User: An arginine stands out from a helix in this site on a CAP domain-containing protein from Anaerolineae. How does the starting antibody Fv meet it?

Target: MKEDLLILSNWNNTFWKLAASIALALSFFLLHWSWLPITSSLVVQASPALPLSAATLRVSSVVTVYLPLVIKTSSPEEELRLLINAERVSRGLAPLAFDMLLAQAAEAHSQDMIDRDFFDHINPDGLDPGDRLDDVGYVWSNFGETLGAGYTTPEAMLNGWLNSSGHRNILLSSNFTEIGLGYVIGGDYGYYWTAVFATP

Starting design: VH: EVQLVESGGGLVQPGGSLRLSCAASGYTFTDYDINWVRQAPGKGLEWVGWIDPRYGLTTYAADFKRRFTFSLDTSKSTAYLQMNSLRAEDTAVYYCAKDSGGYWDSESALDVWGQGTLVTVSS VL: DIQMTQSPSSLSASVGDRVTITCSASQDSFKYLNWYQQKPGKAPKVLIYFADKLESGVPSRFSGSGSGTDFTLTISSLQPEDFATYYCQQKYGGLSTFGQGTKVEIK

Folding the sequences together gives this model.
């Protein structure tokens, strides 16, 4: 069965000319706590935290009824999404929803920039962000991408993007409803960020 | 070759209004933010805010959000600062300044300034 | 709002002296801090951007250092034309804040 997907793109020269921002920054991870409720004599063993690269806190079912364990995990990617959304909300814009496929494309691109030693929206195979969204199976009507290298914390990355007209206009665009982020340590700049913005 | 020229300053009574102009030349006006900075006599620099000429996005320092408004005429490569409900403490030299950061560049500073225009708020 | 504290507020120095001016910020802006020189009756002129990058045409006796919240402007050998007021400017979250200024006077 052939998919009758009409891939509609609002081509804008601005999006195709996205340039990398170069800055030096130290890497930083934020870890948060989560706890399990203690509302009855049930001891609930926490499942692994949902897709955050964060510390896990184990609840042993052999221990008596001491305390709710709160496992709060916050990856650098999730922290950056929250900071971007705080900025958007402060300006009356709708927050961007997390999307796993956008995050997969974003992380893969950050890793690729490290592995093949480049910093560009177009990879060495000539593929742009839209091609990479197609490859992960995200059906889009609009997309944008911002990159950063050498920024060690979510706050530093956001500050770098907001201090650049082009990057902040992508971050603050009403044309996108979803976001995925990829933060990878390595490469010549030490720390790589990709944010992919899209609307289905 | 890159120049910014402020105009429109003068004497105004408290509670009055005044519109300042910043005429830009020698570069592509829509590629760089325009900042407004003021300096009261004998005092330091105070940032008022900026406008992004490509998108019209504005940001103001908290003290000015309610009384000051930025606008543009891109056909004239000119930025405007509308000042309302003026007070004696608004007496200052007002500068416009170009940010050196191109569309994608965050590592930037205010590289070109006008010579300033004096606003005096007095009875 | 971000608060910037420049130190000292003024200093007296002789030609040939090494001069150091500091800025401290209430918020960590990484390296988004610039330095400006202003002479009486003139608009400010940028010297250093992004904490430590020398603006084109600025003499190499000027240098900047620091990151995070604490930054330094150094003039390695003060010249007659360097007697001026110096300002730092922090860029944080799309906002800017100037320090209160440091006046460098002839001794």
């Amino acid at each position: 069965m052939k998919e009758d997907l009409l891939i509609l793109s609002n081509w804008n020269n601005t999006f195709w000319k996205l340039a990398a921002s170069i800055a030096l920054a130290l890497s930083f991870f934020l870890l948060h706590w989560s706890w399990l409720p203690i509302t009855s004599s049930l001891v609930v063993q926490a499942s692994p935290a949902l897709p955050l690269s964060a510390a896990t806190l184990r609840v042993s079912s052999v221990v008596t009824v001491y305390l709710p364990l709160v496992i709060k995990t916050s990856s650098p990617e999730e922290e950056l999404r929250l900071l971007i959304n705080a900025e958007r909300v402060s300006r009356g814009l709708a927050p961007l929803a997390f999307d796993m496929l956008l995050a997969q494309a974003a992380e893969a691109h950050s890793q690729d920039m490290i592995d093949r030693d480049f910093f560009d929206h177009i990879n060495p195979d000539g593929l742009d962000p839209g091609d990479r969204l197609d490859d992960v199976g995200y059906v889009w009507s609009n997309f944008g991408e911002t990159l950063g290298a050498g920024y060690t914390t979510p706050e530093a990355m956001l500050n770098g993007w907001l201090n650049s007209s082009g990057h902040r206009n992508i971050l603050l665009s009403s044309n996108f409803t979803e976001i995925g982020l990829g933060y990878v340590i390595g490469g010549d700049y030490g720390y790589y960020w990709t944010a992919v913005f899209a609307t289905p | 070759e890159v120049q910014l020229v402020e105009s429109g300053g003068g004497l105004v009574q408290p509670g009055g209004s005044l519109r300042l102009s910043c005429a830009a030349s020698g570069y592509t006006f829509t590629d760089y933010d325009i900042n407004w900075v003021r300096q009261a006599p004998g005092k330091g620099l105070e940032w008022v805010g900026w406008i992004d000429p490509r998108y019209g996005l504005t940001t103001y320092a908290a003290d000015f959000k309610r009384r000051f408004t930025f606008s543009l005429d891109t056909s004239k490569s000119t930025a405007y600062l509308q000042m309302n409900s003026l007070r004696a403490e608004d007496t200052a030299v007002y500068y416009c300044a170009k940010d050196s950061g191109g569309y994608w560049d965050s590592e930037s500073a205010l590289d070109v300034w006008g010579q300033g225009t004096l606003v005096t708020v007095s009875s | 709002d971000i608060q910037m504290t420049q130190s000292p507020s003024s200093l007296s120095a002789s030609v040939g002296d090494r001069v150091t001016i500091t800025c401290s910020a209430s918020q960590d802006s990484f390296k988004y801090l610039n330095w400006y020189q202003q002479k009486p009756g003139k608009a400010p002129k940028v010297l250093i951007y992004f904490a430590d990058k020398l603006e084109s045409g600025v003499p190499s006796r000027f240098s900047g250092s620091g990151s995070g919240t604490d930054f330094t402007l150094t003039i390695s050998s003060l010249q007659p034309e360097d007697f001026a007021t110096y300002y730092c400017q922090q860029k944080y979250g799309g906002l800017s804040t100037f320090g209160q200024g440091t006046k460098v006077e002839i001794k």

Model: That arginine, target R168, forms salt bridges with heavy-chain D33 and D52. All structures and binding changes here are computed, with no measurement to confirm them. Numbering is sequential along each chain, and residues without a chain label are the target's.

User: Characterise the effect of heavy-chain W104L. The tryptophan touches L18, G166, H167 and I170, with a backbone hydrogen bond to S164.

Model: Neutral: predicted binding is about the same. The pose shifts and leucine touches L5 instead, suggesting the large ring is dispensable.

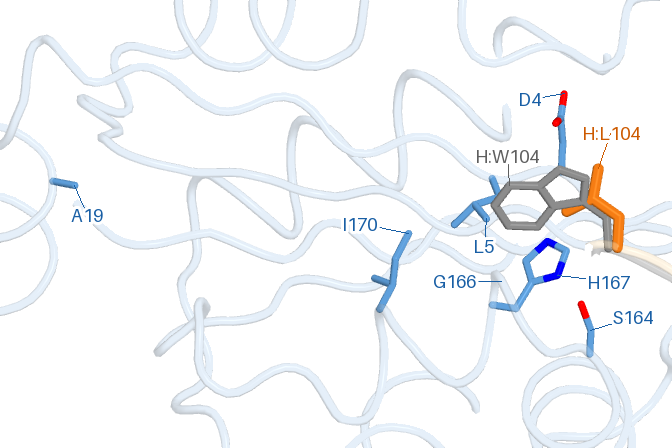
Heavy-chain W104L, old side chain gray and new orange, with target L5, G166 and H167 in blue. Dashes in these pictures mark polar contacts in a single prediction; a bond that most other predictions lack is treated as absent in the text.

User: Which way does affinity move with heavy-chain T59S plus light-chain Y32Q? Threonine hydrogen-bonds to R91; tyrosine hydrogen-bonds to Y151 and lies against N159, G160 and N163.

Model: Predicted affinity stays put. Serine has no steady contact and glutamine keeps only N163. New contacts in the shifted pose, including a hydrogen bond from heavy-chain S106 to E3, may compensate.

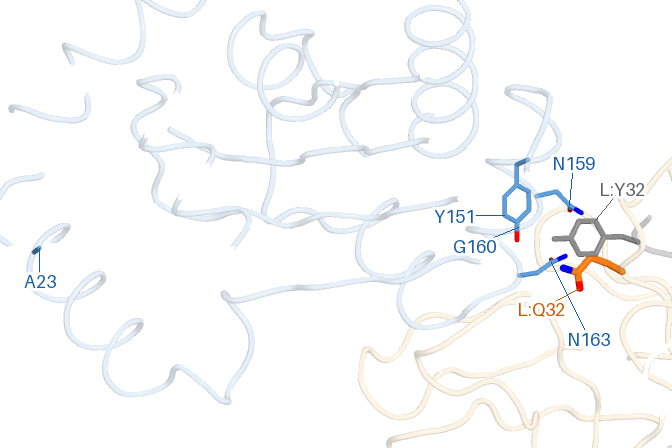
Light-chain Y32Q with target Y151, N159 and N163.

User: Is heavy-chain D33E, lengthening a salt-bridge partner of R168, better, worse or the same as the running best?

Model: About the same, as modelled. Glutamate keeps the bridge and reaches S165, but heavy-chain D52 loses its bonds to both target residues, perhaps cancelling the gain.

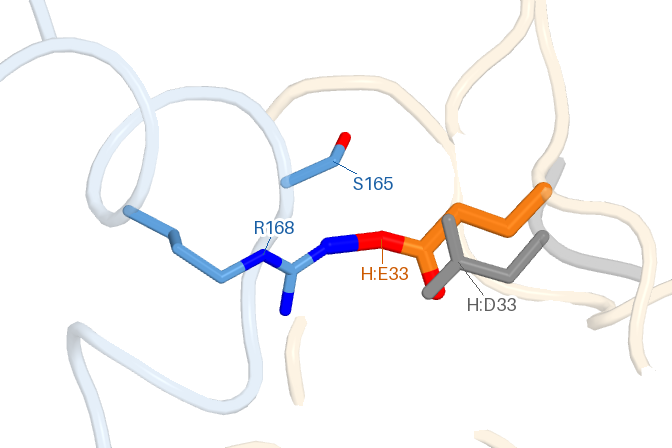
Heavy-chain D33E with target S165 and R168.

User: Does light-chain G93R make the association less stable? Glycine's backbone hydrogen-bonds to N159.

Model: No, it is predicted to become more stable, and this variant replaces the start as the running best. Arginine keeps that bond and rests against L158 and L162, while the pose shifts and nearby backbone bonds to N163. Covering exposed leucine surface probably helps.

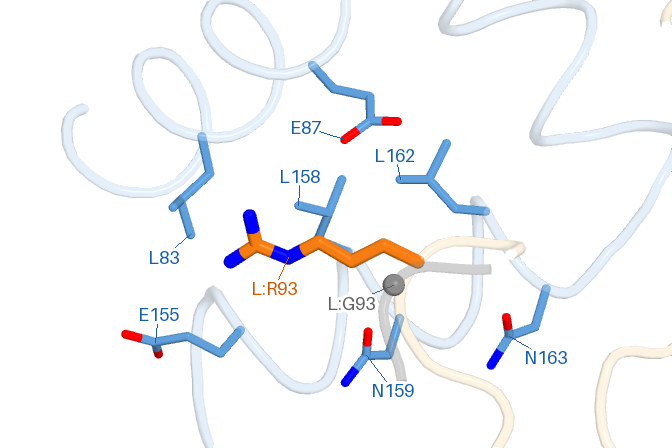
Light-chain G93R with target L158, N159 and L162.

User: Characterise heavy-chain S106Y. The serine nestles against G160, N163 and S164.

Model: Neutral for computed binding. The pose moves and tyrosine touches only S164, so the added bulk apparently buys nothing.

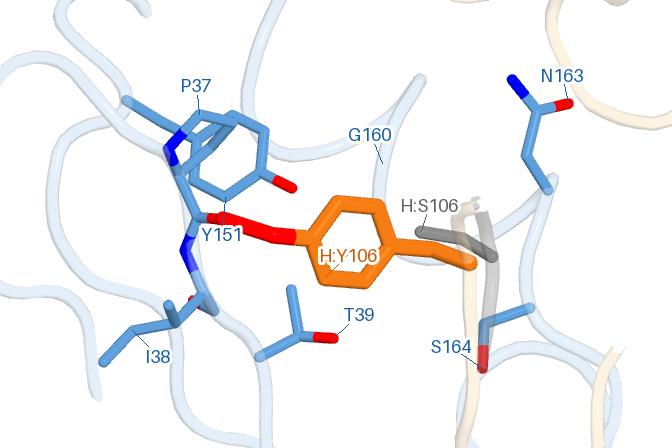
Heavy-chain S106Y with target G160, N163 and S164, the old binder laid onto the new pose.

User: Where does affinity go with heavy-chain W104F and heavy-chain D105G? Tryptophan now contacts S164, G166 and H167; aspartate grazes N163 and S164.

Model: Essentially nowhere, by prediction. Phenylalanine keeps just the backbone bond to S164, and glycine remains peripheral. Neither original side chain seems essential.

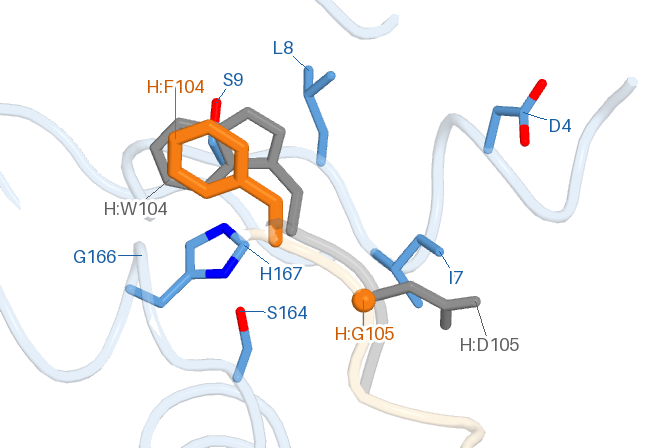
Heavy-chain W104F and D105G with target S164, G166 and H167.

User: Is light-chain K91H better, worse or the same? Lysine lies against N163 and bonds to it through the backbone.

Model: Far worse in predicted binding. No reliable pose emerges, so contacts cannot explain the loss. Possibly a short, rigid ring cannot replace the flexible lysine.

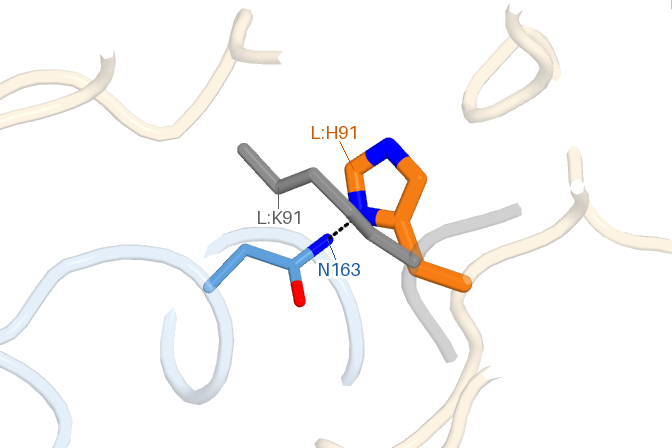
Light-chain K91H with target N163.

User: Do heavy-chain I34M and light-chain Y32F destabilise the association? Isoleucine has no steady target contact; tyrosine still meets Y151, N159, G160 and N163.

Model: No, modelled stability rises, and both edits join the running best. Methionine also lacks steady contact. Phenylalanine stays against Y151, N159 and G160, losing N163 and the hydrogen bond to Y151. The ring seems sufficient, but neither edit can be credited alone.

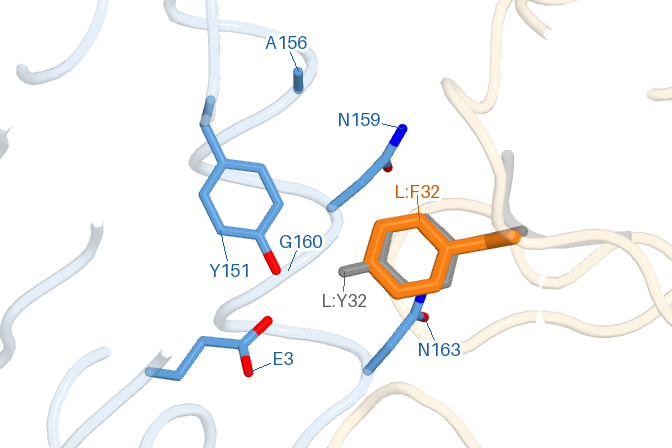
Light-chain Y32F with target Y151, N159 and G160.

User: Characterise light-chain S29Y, where serine only brushes N159.

Model: Unfavourable: predicted binding suffers. Tyrosine also only brushes N159, and contacts are gained elsewhere, so they leave the decline unexplained.

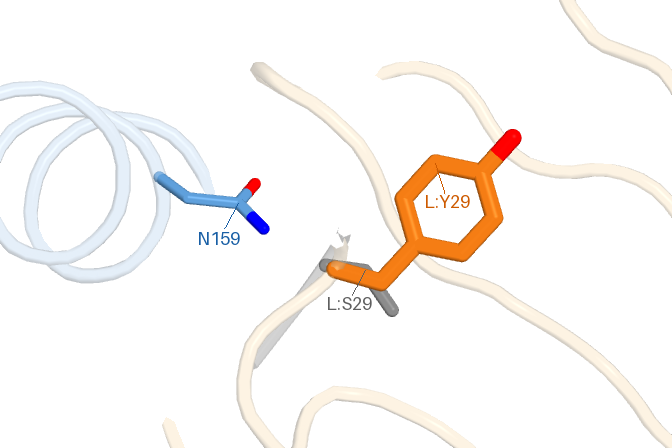
Light-chain S29Y with target N159.

User: Which way does affinity move with heavy-chain D33E on the current running best? Aspartate still pairs with R168.

Model: Upward, by prediction, and the edit is kept. Glutamate trades that bridge for a hydrogen bond to S165, which heavy-chain D52 gives up, while light-chain R93 gains a salt bridge with E87. This edit was neutral earlier, so its value appears to depend on those adopted since.

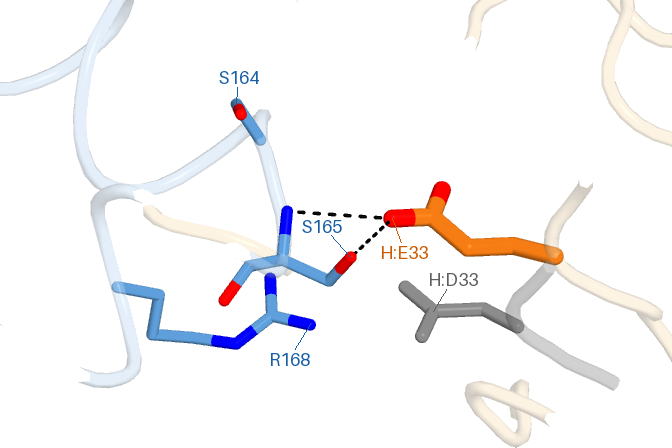
Heavy-chain D33E with target S164, S165 and R168.

User: Is the reversion light-chain R93G better, worse or the same? Arginine pairs with E87, covers L158 and L162, and makes backbone bonds to N159 and N163.

Model: Far worse, as computed. The pose shifts and glycine retains only the N159 bond, suggesting this position needs a side chain.

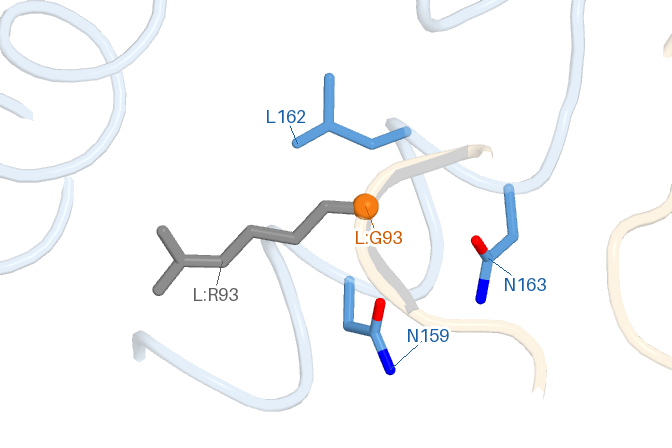
Light-chain R93G with target N159, L162 and N163, the old binder laid onto the new pose.

User: Does light-chain L95F make the association less stable? Leucine has no consistent target contact.

Model: No, predicted stability is about the same. Phenylalanine skims target R91 and N163 in a shifted pose, probably too lightly to matter.

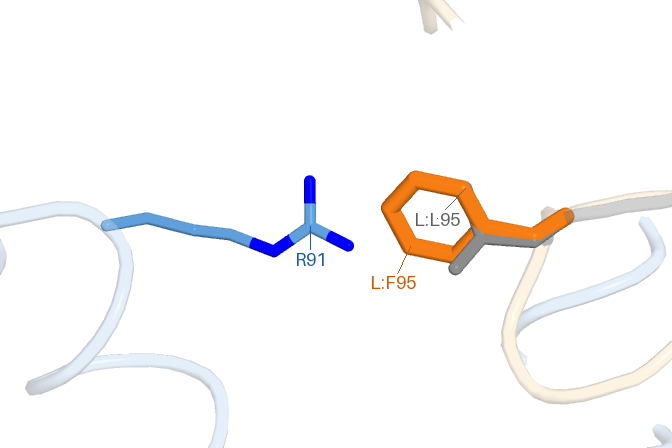
Light-chain L95F with target R91, the old binder laid onto the new pose.

User: Characterise light-chain R93N. Arginine still engages E87, L158, N159, L162 and N163.

Model: Favourable: predicted binding improves, making this the running best. Asparagine keeps L162 and the N159 backbone bond, while heavy-chain W50, D52 and Y55 gain contacts with S165. Arginine's charge thus seems unnecessary; reaching L162, which glycine does not, may matter more.

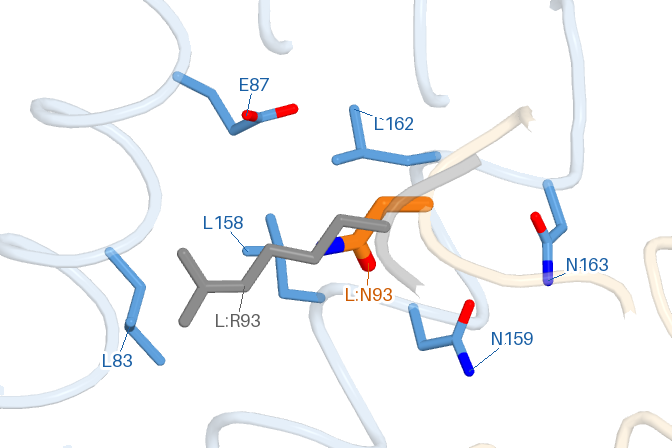
Light-chain R93N with target E87, N159 and L162.

User: Where does affinity go with light-chain D28Q? Aspartate scarcely reaches N159.

Model: Sharply downward in the prediction. Glutamine is equally peripheral, but the pose shifts and heavy-chain E33, W50 and D52 each lose a contact with S165. The negative charge may help orient the antibody indirectly.

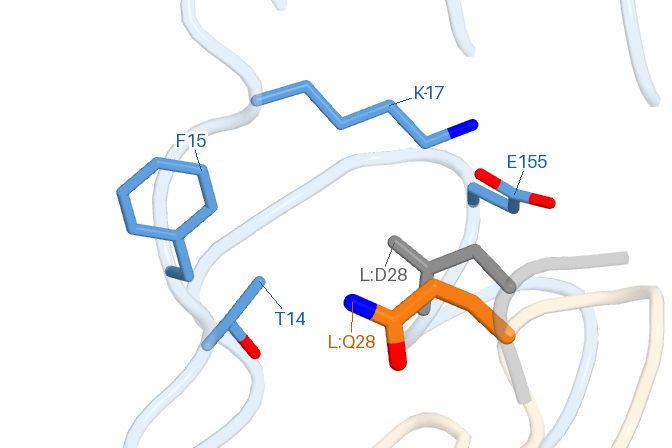
Light-chain D28Q with target K17 and E155.

User: Is light-chain K91R better, worse or the same? Lysine rests against N163.

Model: Worse, as modelled. Arginine hydrogen-bonds with N163, but heavy-chain E107 loses its bond to Y151. Since histidine also fares poorly, lysine's slender shape may matter beyond its charge.

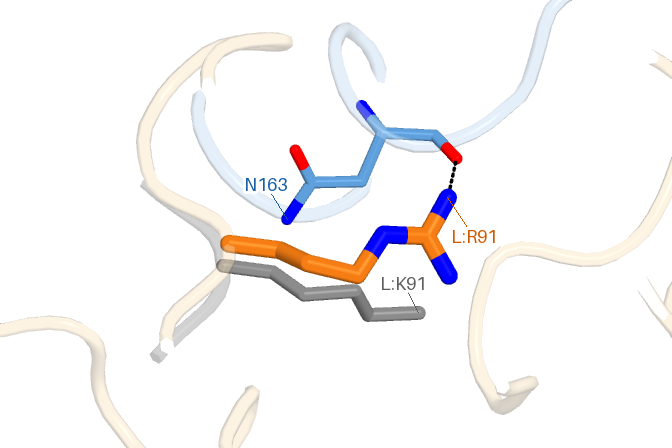
Light-chain K91R with target N163.

User: Which design is best overall?

Model: The one carrying heavy-chain D33E and I34M with light-chain Y32F and G93N, which is predicted to bind far better than the start.

Final design: VH: EVQLVESGGGLVQPGGSLRLSCAASGYTFTDYEMNWVRQAPGKGLEWVGWIDPRYGLTTYAADFKRRFTFSLDTSKSTAYLQMNSLRAEDTAVYYCAKDSGGYWDSESALDVWGQGTLVTVSS VL: DIQMTQSPSSLSASVGDRVTITCSASQDSFKFLNWYQQKPGKAPKVLIYFADKLESGVPSRFSGSGSGTDFTLTISSLQPEDFATYYCQQKYNGLSTFGQGTKVEIK

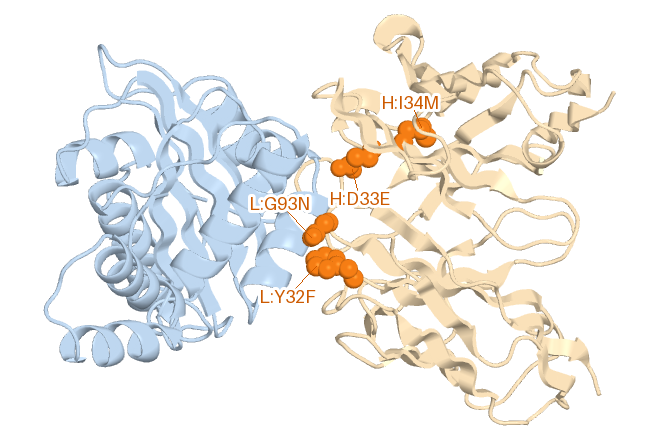
The final complex, target pale blue and binder pale orange, with side chains that differ from the start as orange spheres.

User: What does this target want from a binder?

Model: The predictions favour hydrogen bonds and close packing along N159 to N169. On the heavy chain, that means glutamate at 33 and aspartate at 52 bonding to S165, aromatics at 50 and 55 against it, and the backbone of 103 bonding to S164 and G166. Heavy-chain W50, L57 and T59 hold target R168 without a salt bridge.

On the light chain, they favour aromatic rings at 30 and 32 against Y151, lysine at 91 against N163, and a side chain at 93 that reaches L162, asparagine being the best tried. They disfavour light-chain glycine at 93, histidine or arginine at 91, glutamine at 28 and tyrosine at 29, even though those last two positions hardly touch the target.